# Reshaping an antibody Fv against a mitochondrial protease subunit

The target, a mitochondrial inner membrane protease subunit from Psoroptidia: MMIIKMNFLYWTTKVIRMNFHTTRNYRQLTKSLNATKKLFVYNDKQNIIGTFDKLKNAIRTFTVVVATTWCITRYFAEPILLQGPSMEPTILHNDIIIAEKYTAAFHRNDYKRGDIVVVRSPMNPHQFICKRIAAMPGDIISERFHFSNYRQTVQKGHVWLMGDNKTNSTDSREFGALPMGLIIGRVIYRIWPLNRIENLKNQFVESNKKDF

The starting Fv: VH: DVQLQESGPSLVKPSQTLSLTCSVTGDSITRGLWSWIRKFPGNRLEYMGYVNSKGKVYYNPSLKSRISITRDTSKNQYYLDLNSVTTEDTATYYCANLGRFYWGQGTLVTVSA VL: DIVLTQSPATLSVTPGNSVSLSCRASQSVEMMLHWYQQKSHESPRLLIKYAEFRQSGIPSRFRGRGRGTRFRLSINSVETEDFGMYFCQQQSQGTFTFGGGTKLEIK

Predicted structure:
């Protein structure tokens, strides 16, 4: 569909000047000029429509990519920069981890002892903390204290959270068991630094159960 | 079971210091957020301050100039000192752990000449 | 600092009817809002923690909901033992505040 645009302008000028001598040639020229004008106008409309189609497709593609990325990071998994000493040596300051968010959104009863979770802090609701699940609903927490043992059962729908760095962690020893609804994700991988990429899921730590 | 028990004088004269003790059994005061709360006549509750597991103390700004909260880990007790009291400080004083939701039974302290 | 506004200040109800108490925060506290009941001459009793979770031993007729700045405590089929004061309490940025309370009384 190749349309010759410049031919219309130059052709019109030359043909009009060359054919002053006969009326028959003028009528042929007029038909030819009209046909060329129609082709030239058609080509301009097709170019404008094609440009709008390309722009529309580009906008649609961008919108789909943004929406898809937003849905994935909101509902399935996201990278998180973790700061602080509470999960040392498992997770160090400035490690970047991948947290899956599917369990928190759709299967919140599928958490297990030993899972590392990201939760909204009970001490500051705009801050997130990373801890390990040390006890599940129905587990008995024993806390030794001088002359007596204090025992409590983890309430249904709650978890007992502990930092892996037990001497330097603010966790359920201070704020008690937390509702599973505060969990926003489960840590599955460390992806940064590159020399310490590691699968962090499905770690069960039995020793934490007895030291509460 | 965790139990918190307030103790101290029930009557304090204006301009004196109100001193209360909270004795904790069933948990260690080195764990959690040990606080003082008071209830005024008219059923208004006011948070006064707390001490955390590290011994750092945080106060309600409205009381900061005259409140002191301390602890004695060997006795498993923590203390409230409120200086320069007035009749407006008449209230029922509670010790509480707001992190684990433990409350004492409360002690009424009346400030009057 | 964060102000909790409870409404209504007083709520009169006939036993057997249902009620809803409101608590509004001046800033978002997400889910860090707790509901207490206090009867005369008693300590506050925790009913609902973290906006929606009943404390152990609390009857199922008590339900909490809300997130951010607006919270409600519902009592389905009020019983005679439910009359008293109700307080909301928040914790954010290391500060704790209480609402002014709602008195639930017999009509």
């Amino acid at each position: 569909m190749m349309i010759i645009k410049m031919n219309f302008l130059y052709w019109t000028t030359k043909v009009i000047r060359m054919n002053f001598h006969t009326t028959r040639n003028y009528r042929q020229l007029t038909k030819s000029l009209n046909a060329t004008k129609k082709l030239f106008v058609y080509n301009d409309k097709q170019n404008i429509i094609g440009t709008f189609d390309k722009l529309k497709n580009a906008i649609r593609t961008f919108t789909v990519v943004v929406a898809t990325t937003w849905c994935i990071t909101r509902y399935f998994a996201e990278p998180i920069l973790l700061q602080g000493p509470s999960m040392e040596p498992t997770i160090l300051h400035n490690d970047i981890i991948i947290a899956e968010k599917y369990t928190a959104a759709f299967h919140r009863n599928d958490y297990k002892r030993g899972d590392i979770v990201v939760v909204r802090s009970p001490m500051n609701p705009h801050q997130f903390i990373c801890k390990r699940i040390a006890a599940m609903p129905g587990d008995i927490i024993s806390e030794r204290f001088h002359f007596s043992n204090y025992r409590q059962t983890v309430q249904k729908g709650h978890v007992w959270l502990m930092g892996d760095n037990k001497t330097n962690s603010t966790d359920s020893r201070e704020f008690g068991a937390l509702p599973m609804g505060l969990i926003i994700g489960r840590v599955i991988y460390r992806i940064w630094p590159l020399n310490r990429i590691e699968n962090l899921k499905n770690q069960f730590v039995e020793s934490n159960k007895k030291d509460f | 079971d965790v139990q918190l028990q307030e103790s101290g004088p029930s009557l304090v004269k204006p301009s004196q210091t109100l001193s209360l003790t909270c004795s904790v059994t069933g948990d260690s005061i080195t764990r959690g957020l040990w606080s003082w709360i008071r209830k005024f006549p008219g059923n208004r509750l006011e948070y006064m301050g707390y001490v955390n597991s590290k011994g750092k103390v945080y106060y309600n700004p409205s009381l900061k100039s005259r409140i002191s909260i301390t602890r004695d880990t060997s006795k498993n007790q923590y203390y409230l000192d409120l200086n320069s009291v007035t009749t407006e400080d008449t209230a029922t004083y509670y010790c509480a752990n707001l992190g684990r939701f433990y409350w004492g039974q409360g002690t009424l302290v009346t400030v009057s000449a | 600092d964060i102000v909790l506004t409870q409404s209504p200040a007083t709520l009169s109800v006939t036993p057997g009817n249902s009620v809803s108490l409101s608590c509004r925060a001046s800033q978002s506290v997400e889910m860090m809002l707790h509901w207490y009941q206090q009867k005369s001459h008693e300590s506050p009793r925790l009913l609902i923690k973290y906006a929606e979770f009943r404390q152990s031993g609390i009857p199922s007729r008590f339900r909490g909901r809300g997130r951010g700045t607006r919270f409600r405590l519902s009592i389905n089929s009020v019983e005679t033992e439910d009359f008293g004061m109700y307080f909301c309490q928040q914790q954010s940025q290391g500060t704790f505040t209480f609402g002014g309370g709602t008195k639930l009384e017999i009509k």

Residues marked H: or L: belong to the antibody's heavy or light chain, numbered sequentially along each, and unprefixed residues belong to the target. All structures and changes in binding came from computation, with nothing measured.

The heavy chain faced Glu143, Phe145 and the short helix from Ser172 to Phe175. The light chain covered the stretch from Arg120 to His126 and a nonpolar patch formed by Leu178, Pro179 and Leu182. Each round mutated the working design, meaning the best one so far.

## The heavy-chain loops near Glu174 and Tyr150

Round 1 changed H:Ser53 to Tyr, and the predicted effect was strongly negative. The serine in CDR-H2 had hydrogen-bonded to Glu174, whereas the mutant could not be placed reliably on the target. A bulky ring may not fit where a small hydroxyl did.

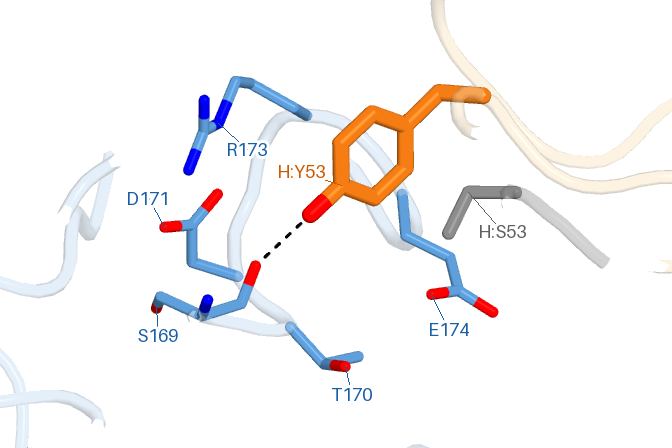
H:Ser53 to Tyr near Arg173 and Glu174, with the old side chain gray, the new one orange and target residues blue. Throughout, dashed lines are the polar contacts of just the one model drawn; some don't hold up in repeat predictions, and the text doesn't count them.

Round 2 paired H:Gly26 to Lys with H:Lys54 to Tyr, which the calculation disfavored. Lysine turned a glancing contact with Tyr150 into packing and a backbone hydrogen bond, while tyrosine only brushed Asn168 to Thr170. H:Arg100 lost its bond to the Arg173 backbone, although H:Gly32 gained one to Glu174. These contacts did not clearly explain the decline.

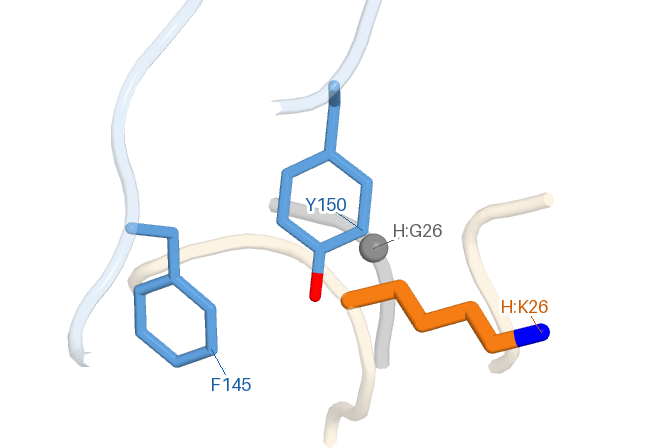
H:Gly26 to Lys, with Phe145 and Tyr150.

## Around the Arg120 to His126 loop

In round 3, H:Gly99 to Trp and L:Glu30 to Thr had an essentially neutral predicted effect and were not kept. Tryptophan reached Met123, Glu174 and Phe175 from CDR-H3, where glycine had made little contact. Threonine stayed against Pro125 but gave up the glutamate's salt bridge to Arg120, so gains and losses may have cancelled.

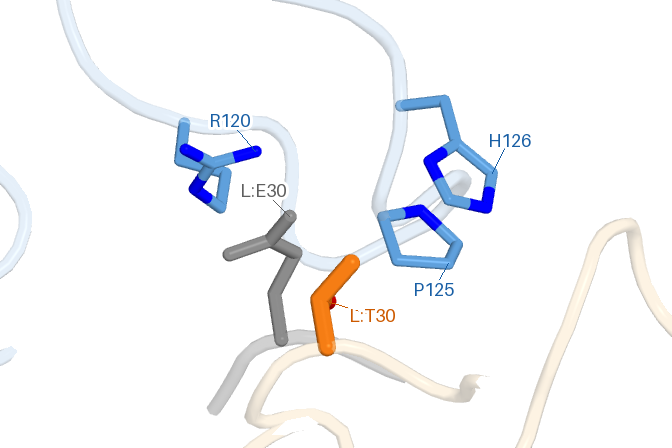
L:Glu30 to Thr, with Arg120, Pro125 and His126.

Round 4 tried H:Leu33 to Asp with L:Ser92 to Arg, and the calculation strongly disfavored the pair. Leucine had rested against Met123 and serine against Pro125, but no dependable complex emerged for the mutant. Placing charges against these nonpolar side chains was a plausible cause, though either mutation could have been responsible.

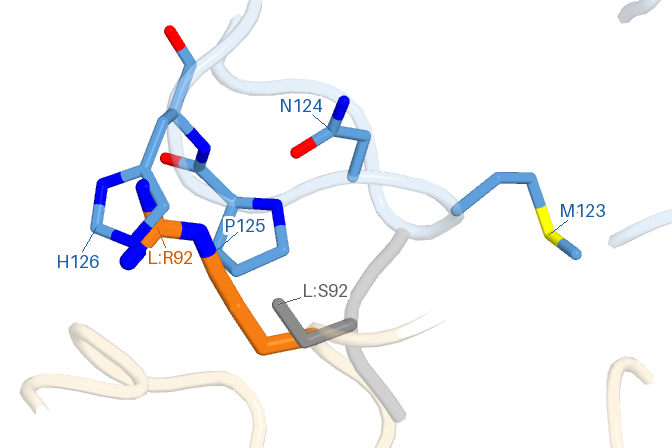
L:Ser92 to Arg near Met123 and Pro125, with the variant laid onto the earlier design's pose.

## The Pro179 patch and the Phe145 edge

Round 5 combined H:Gly26 to Glu with L:Tyr50 to Gln, to a strongly negative predicted effect. The binding arrangement became uncertain. Glycine had only skimmed Tyr150, while the CDR-L2 tyrosine had covered Leu178, Pro179 and Leu182. Losing that ring seemed the likelier cause, since glutamine offers little nonpolar surface.

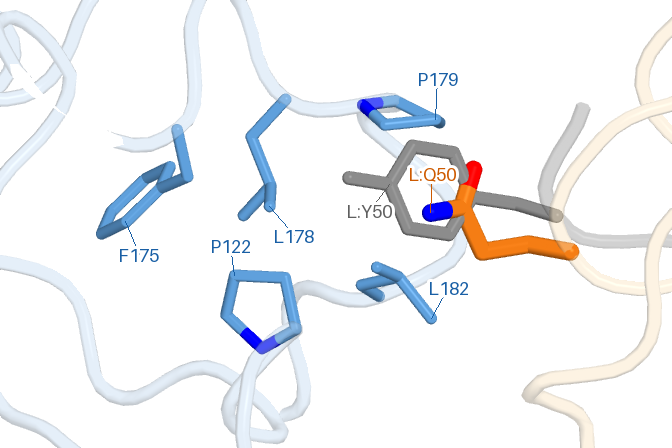
L:Tyr50 to Gln, with Leu178, Pro179 and Leu182.

Round 6 changed H:Arg31 to Leu, and the calculation favored it. The CDR-H1 arginine had formed a salt bridge with Glu143, whereas leucine lay against Arg173. H:Arg100 also lost its salt bridge to Glu143, so neither ion pair appeared essential. Leucine may have helped by removing a positive charge near Arg173 and meeting the nonpolar part of that side chain. This became the working design.

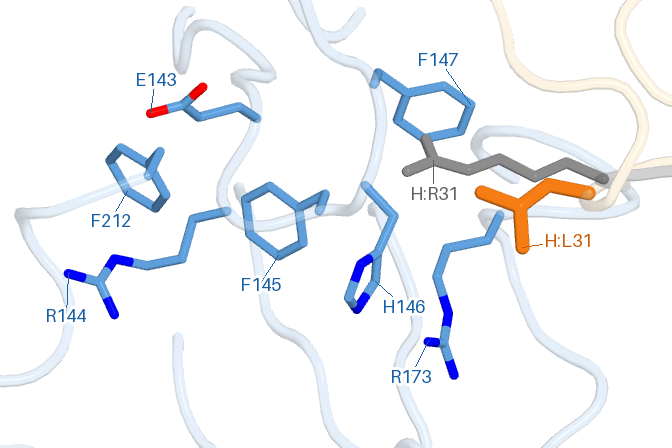
H:Arg31 to Leu, with Glu143, Phe145 and Arg173.

## Between Met123 and Phe175

For round 7, H:Gly32 to Glu together with L:Gln93 to Leu, the predicted effect was sharply negative. Glycine had sat just within reach of Arg173 and Glu174, and the glutamine's backbone had hydrogen-bonded to that of Met123. The mutant had no trustworthy pose, perhaps because the new acid crowded and repelled Glu174.

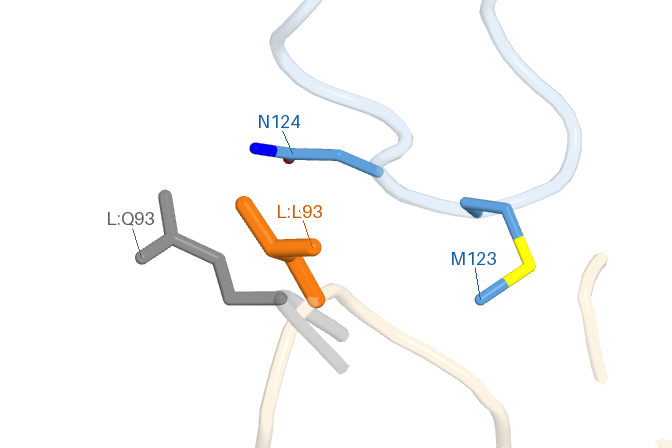
L:Gln93 to Leu, with Met123 and Asn124.

Round 8 introduced H:Tyr50 to Arg and L:Val29 to Thr, a combination heavily disfavored by the calculation. Neither residue at H:50 held a lasting contact with the target, and both residues at L:29 merely grazed Pro125. L:Gly94 even gained a backbone bond to Met123. The contacts left this result unexplained.

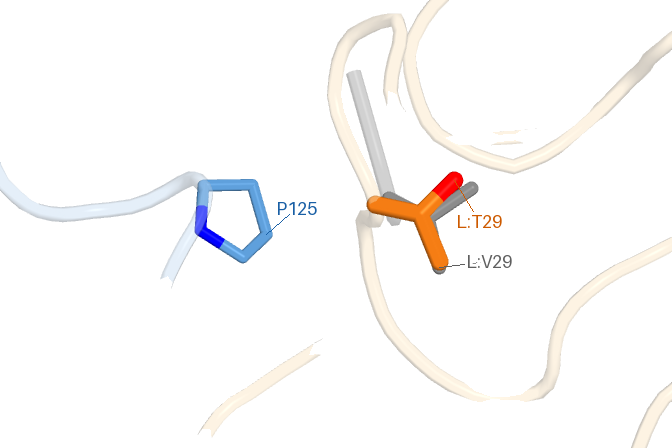
L:Val29 to Thr, with Pro125.

In round 9, H:Gly99 to Leu and L:Gln93 to Glu had a positive predicted effect, and both were carried forward. Leucine settled against Met123 and Phe175, a natural match for a hydrophobic side chain, and neighboring H:Arg100 gained contact with Phe175 and a hydrogen bond to Gln152. Glutamate lost the backbone bond to Met123 and touched that loop only lightly. The added packing was the more plausible benefit, though leucine was never tested alone.

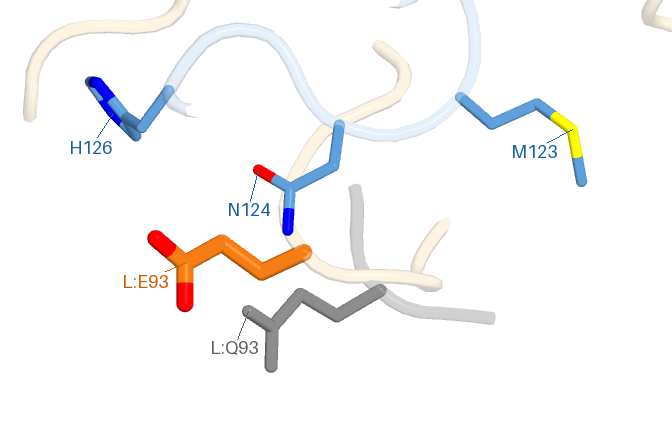
L:Gln93 to Glu, with Met123, Asn124 and His126.

## Glu174 and the surface around Pro122

Round 10 made H:Ser53 to Asn and L:Tyr50 to Ile, and the calculation strongly disfavored them. Asparagine preserved the hydrogen bond to Glu174 and added packing there. Isoleucine kept Pro179 and Leu182 but lost the tyrosine's reach to Pro122 and Leu178. Hydrogen bonds from H:Arg100 to Gln152 and from L:Arg54 to Gln155 also disappeared. The patch may need a broad ring as well as hydrophobicity.

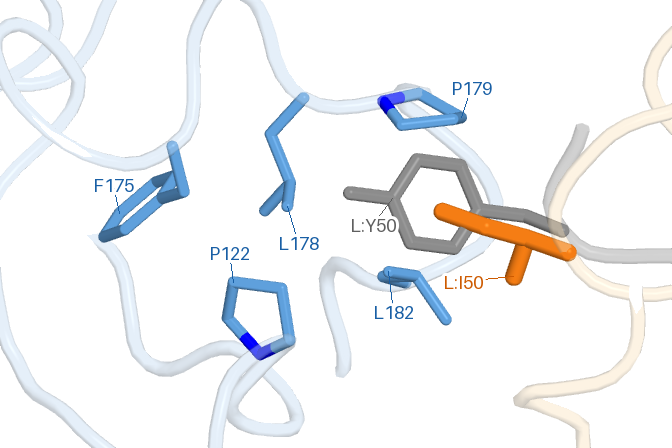
L:Tyr50 to Ile, with Pro122, Leu178, Pro179 and Leu182.

Round 11 repeated H:Ser53 to Asn, now with L:Met32 to Tyr, and the predicted effect was again strongly negative. Asparagine behaved as before. Tyrosine bonded to the Ser121 backbone and reached Leu182, but lost the methionine's contact with Arg120. The salt bridge from L:Glu30 to Arg120 broke too. The ring may have disturbed its neighbors, although the asparagine shared with round 10 was also suspect.

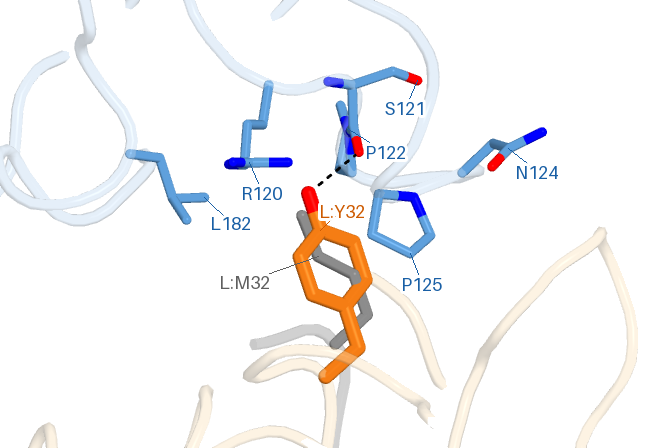
L:Met32 to Tyr, with Arg120, Ser121, Pro122 and Pro125.

Round 12 changed H:Gly32 to Asp alone, which was strongly disfavored by the calculation. Glycine had lightly touched Glu174, and with aspartate no reliable complex was found. As in round 7, an acid sat beside an acid, but the results could not separate repulsion from crowding or lost backbone flexibility.

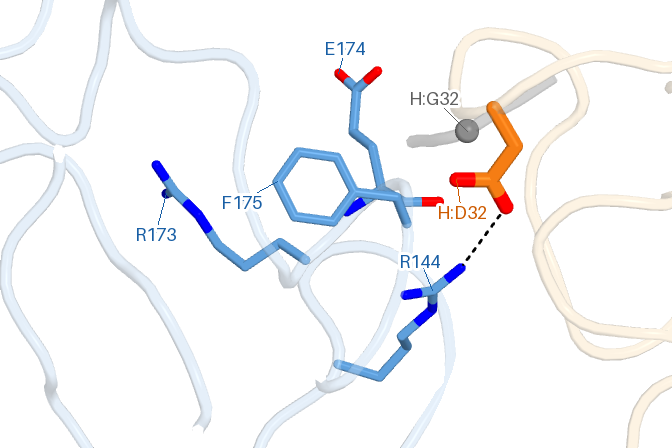
H:Gly32 to Asp, with Arg173, Glu174 and Phe175.

## The Pro125 and Phe145 flanks

Round 13 brought H:Arg100 to Lys and L:Ser92 to Trp, with a positive predicted effect, and both joined the working design. Lysine stayed against Glu174 and Phe175, exchanging the hydrogen bond to Gln152 for one to the Arg173 backbone. Tryptophan spread across Arg120, Pro125 and His126, where serine had met only Pro125. Elsewhere, L:Glu52 gained a salt bridge to Arg108, while some light-chain packing with Pro122 was lost. The indole's broad face probably suited this loop, but the credit belonged to the pair.

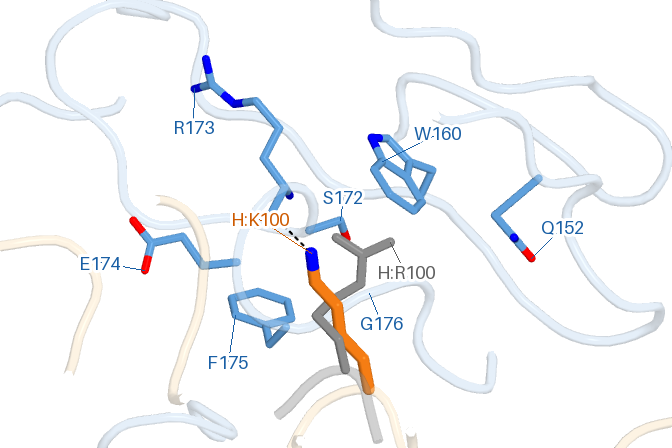
H:Arg100 to Lys, with Gln152, Arg173, Glu174 and Phe175.

In round 14, H:Asp27 to Gln and H:Ser28 to Phe were disfavored by the calculation. Phenylalanine kept the serine's contact with Phe145 and added His146, but glutamine lost the aspartate's contact with Tyr150. H:Leu31 also came away from Phe145 and Arg173, suggesting that the new ring's contact came at its neighbors' expense.

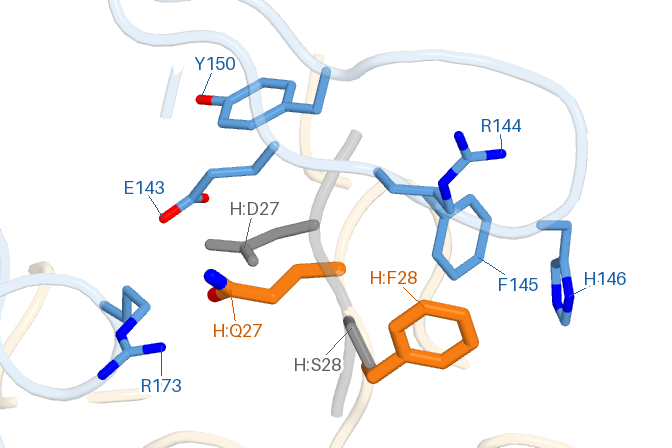
H:Asp27 to Gln and H:Ser28 to Phe, with Phe145, His146, Tyr150 and Arg173.

## The resulting interface

The best design came from round 13 and carried H:Leu31, H:Leu99, H:Lys100, L:Trp92 and L:Glu93. It was strongly favored over the start, with a confidently modelled interface.

Its sequence: VH: DVQLQESGPSLVKPSQTLSLTCSVTGDSITLGLWSWIRKFPGNRLEYMGYVNSKGKVYYNPSLKSRISITRDTSKNQYYLDLNSVTTEDTATYYCANLLKFYWGQGTLVTVSA VL: DIVLTQSPATLSVTPGNSVSLSCRASQSVEMMLHWYQQKSHESPRLLIKYAEFRQSGIPSRFRGRGRGTRFRLSINSVETEDFGMYFCQQQWEGTFTFGGGTKLEIK

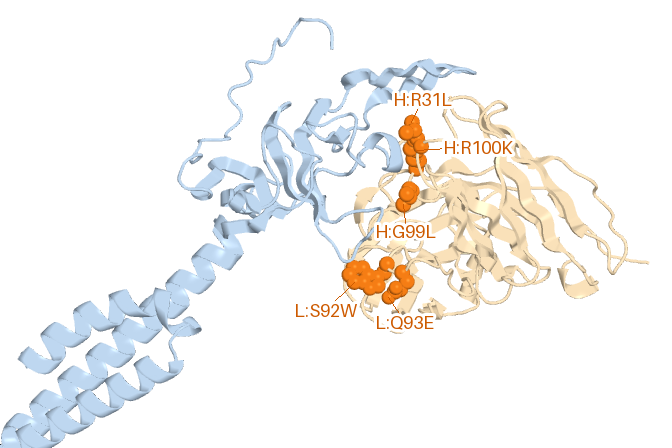
The whole final complex, with the target pale blue, the binder pale orange and side chains that differ from the start as orange spheres.

The predictions favored nonpolar side chains at H:31, against Phe145 and Arg173, and at H:33 and H:99, around Met123 and Phe175. They favored broad aromatic rings at L:50, over the Pro179 patch, and L:92, over Pro125. Near Glu174, the preferred set was glycine at H:32, a small hydrogen-bonding serine at H:53 and lysine at H:100. The best design also retained L:Met32 and the L:Glu30 salt bridge at Arg120.

Many of these preferences rested on paired mutations. The clearest things to avoid, each disfavored on its own, were an acid at H:32 and a bulky ring at H:53. More tentatively, the predictions argued against charging H:33, shrinking L:Tyr50, or adding contacts that displace existing ones.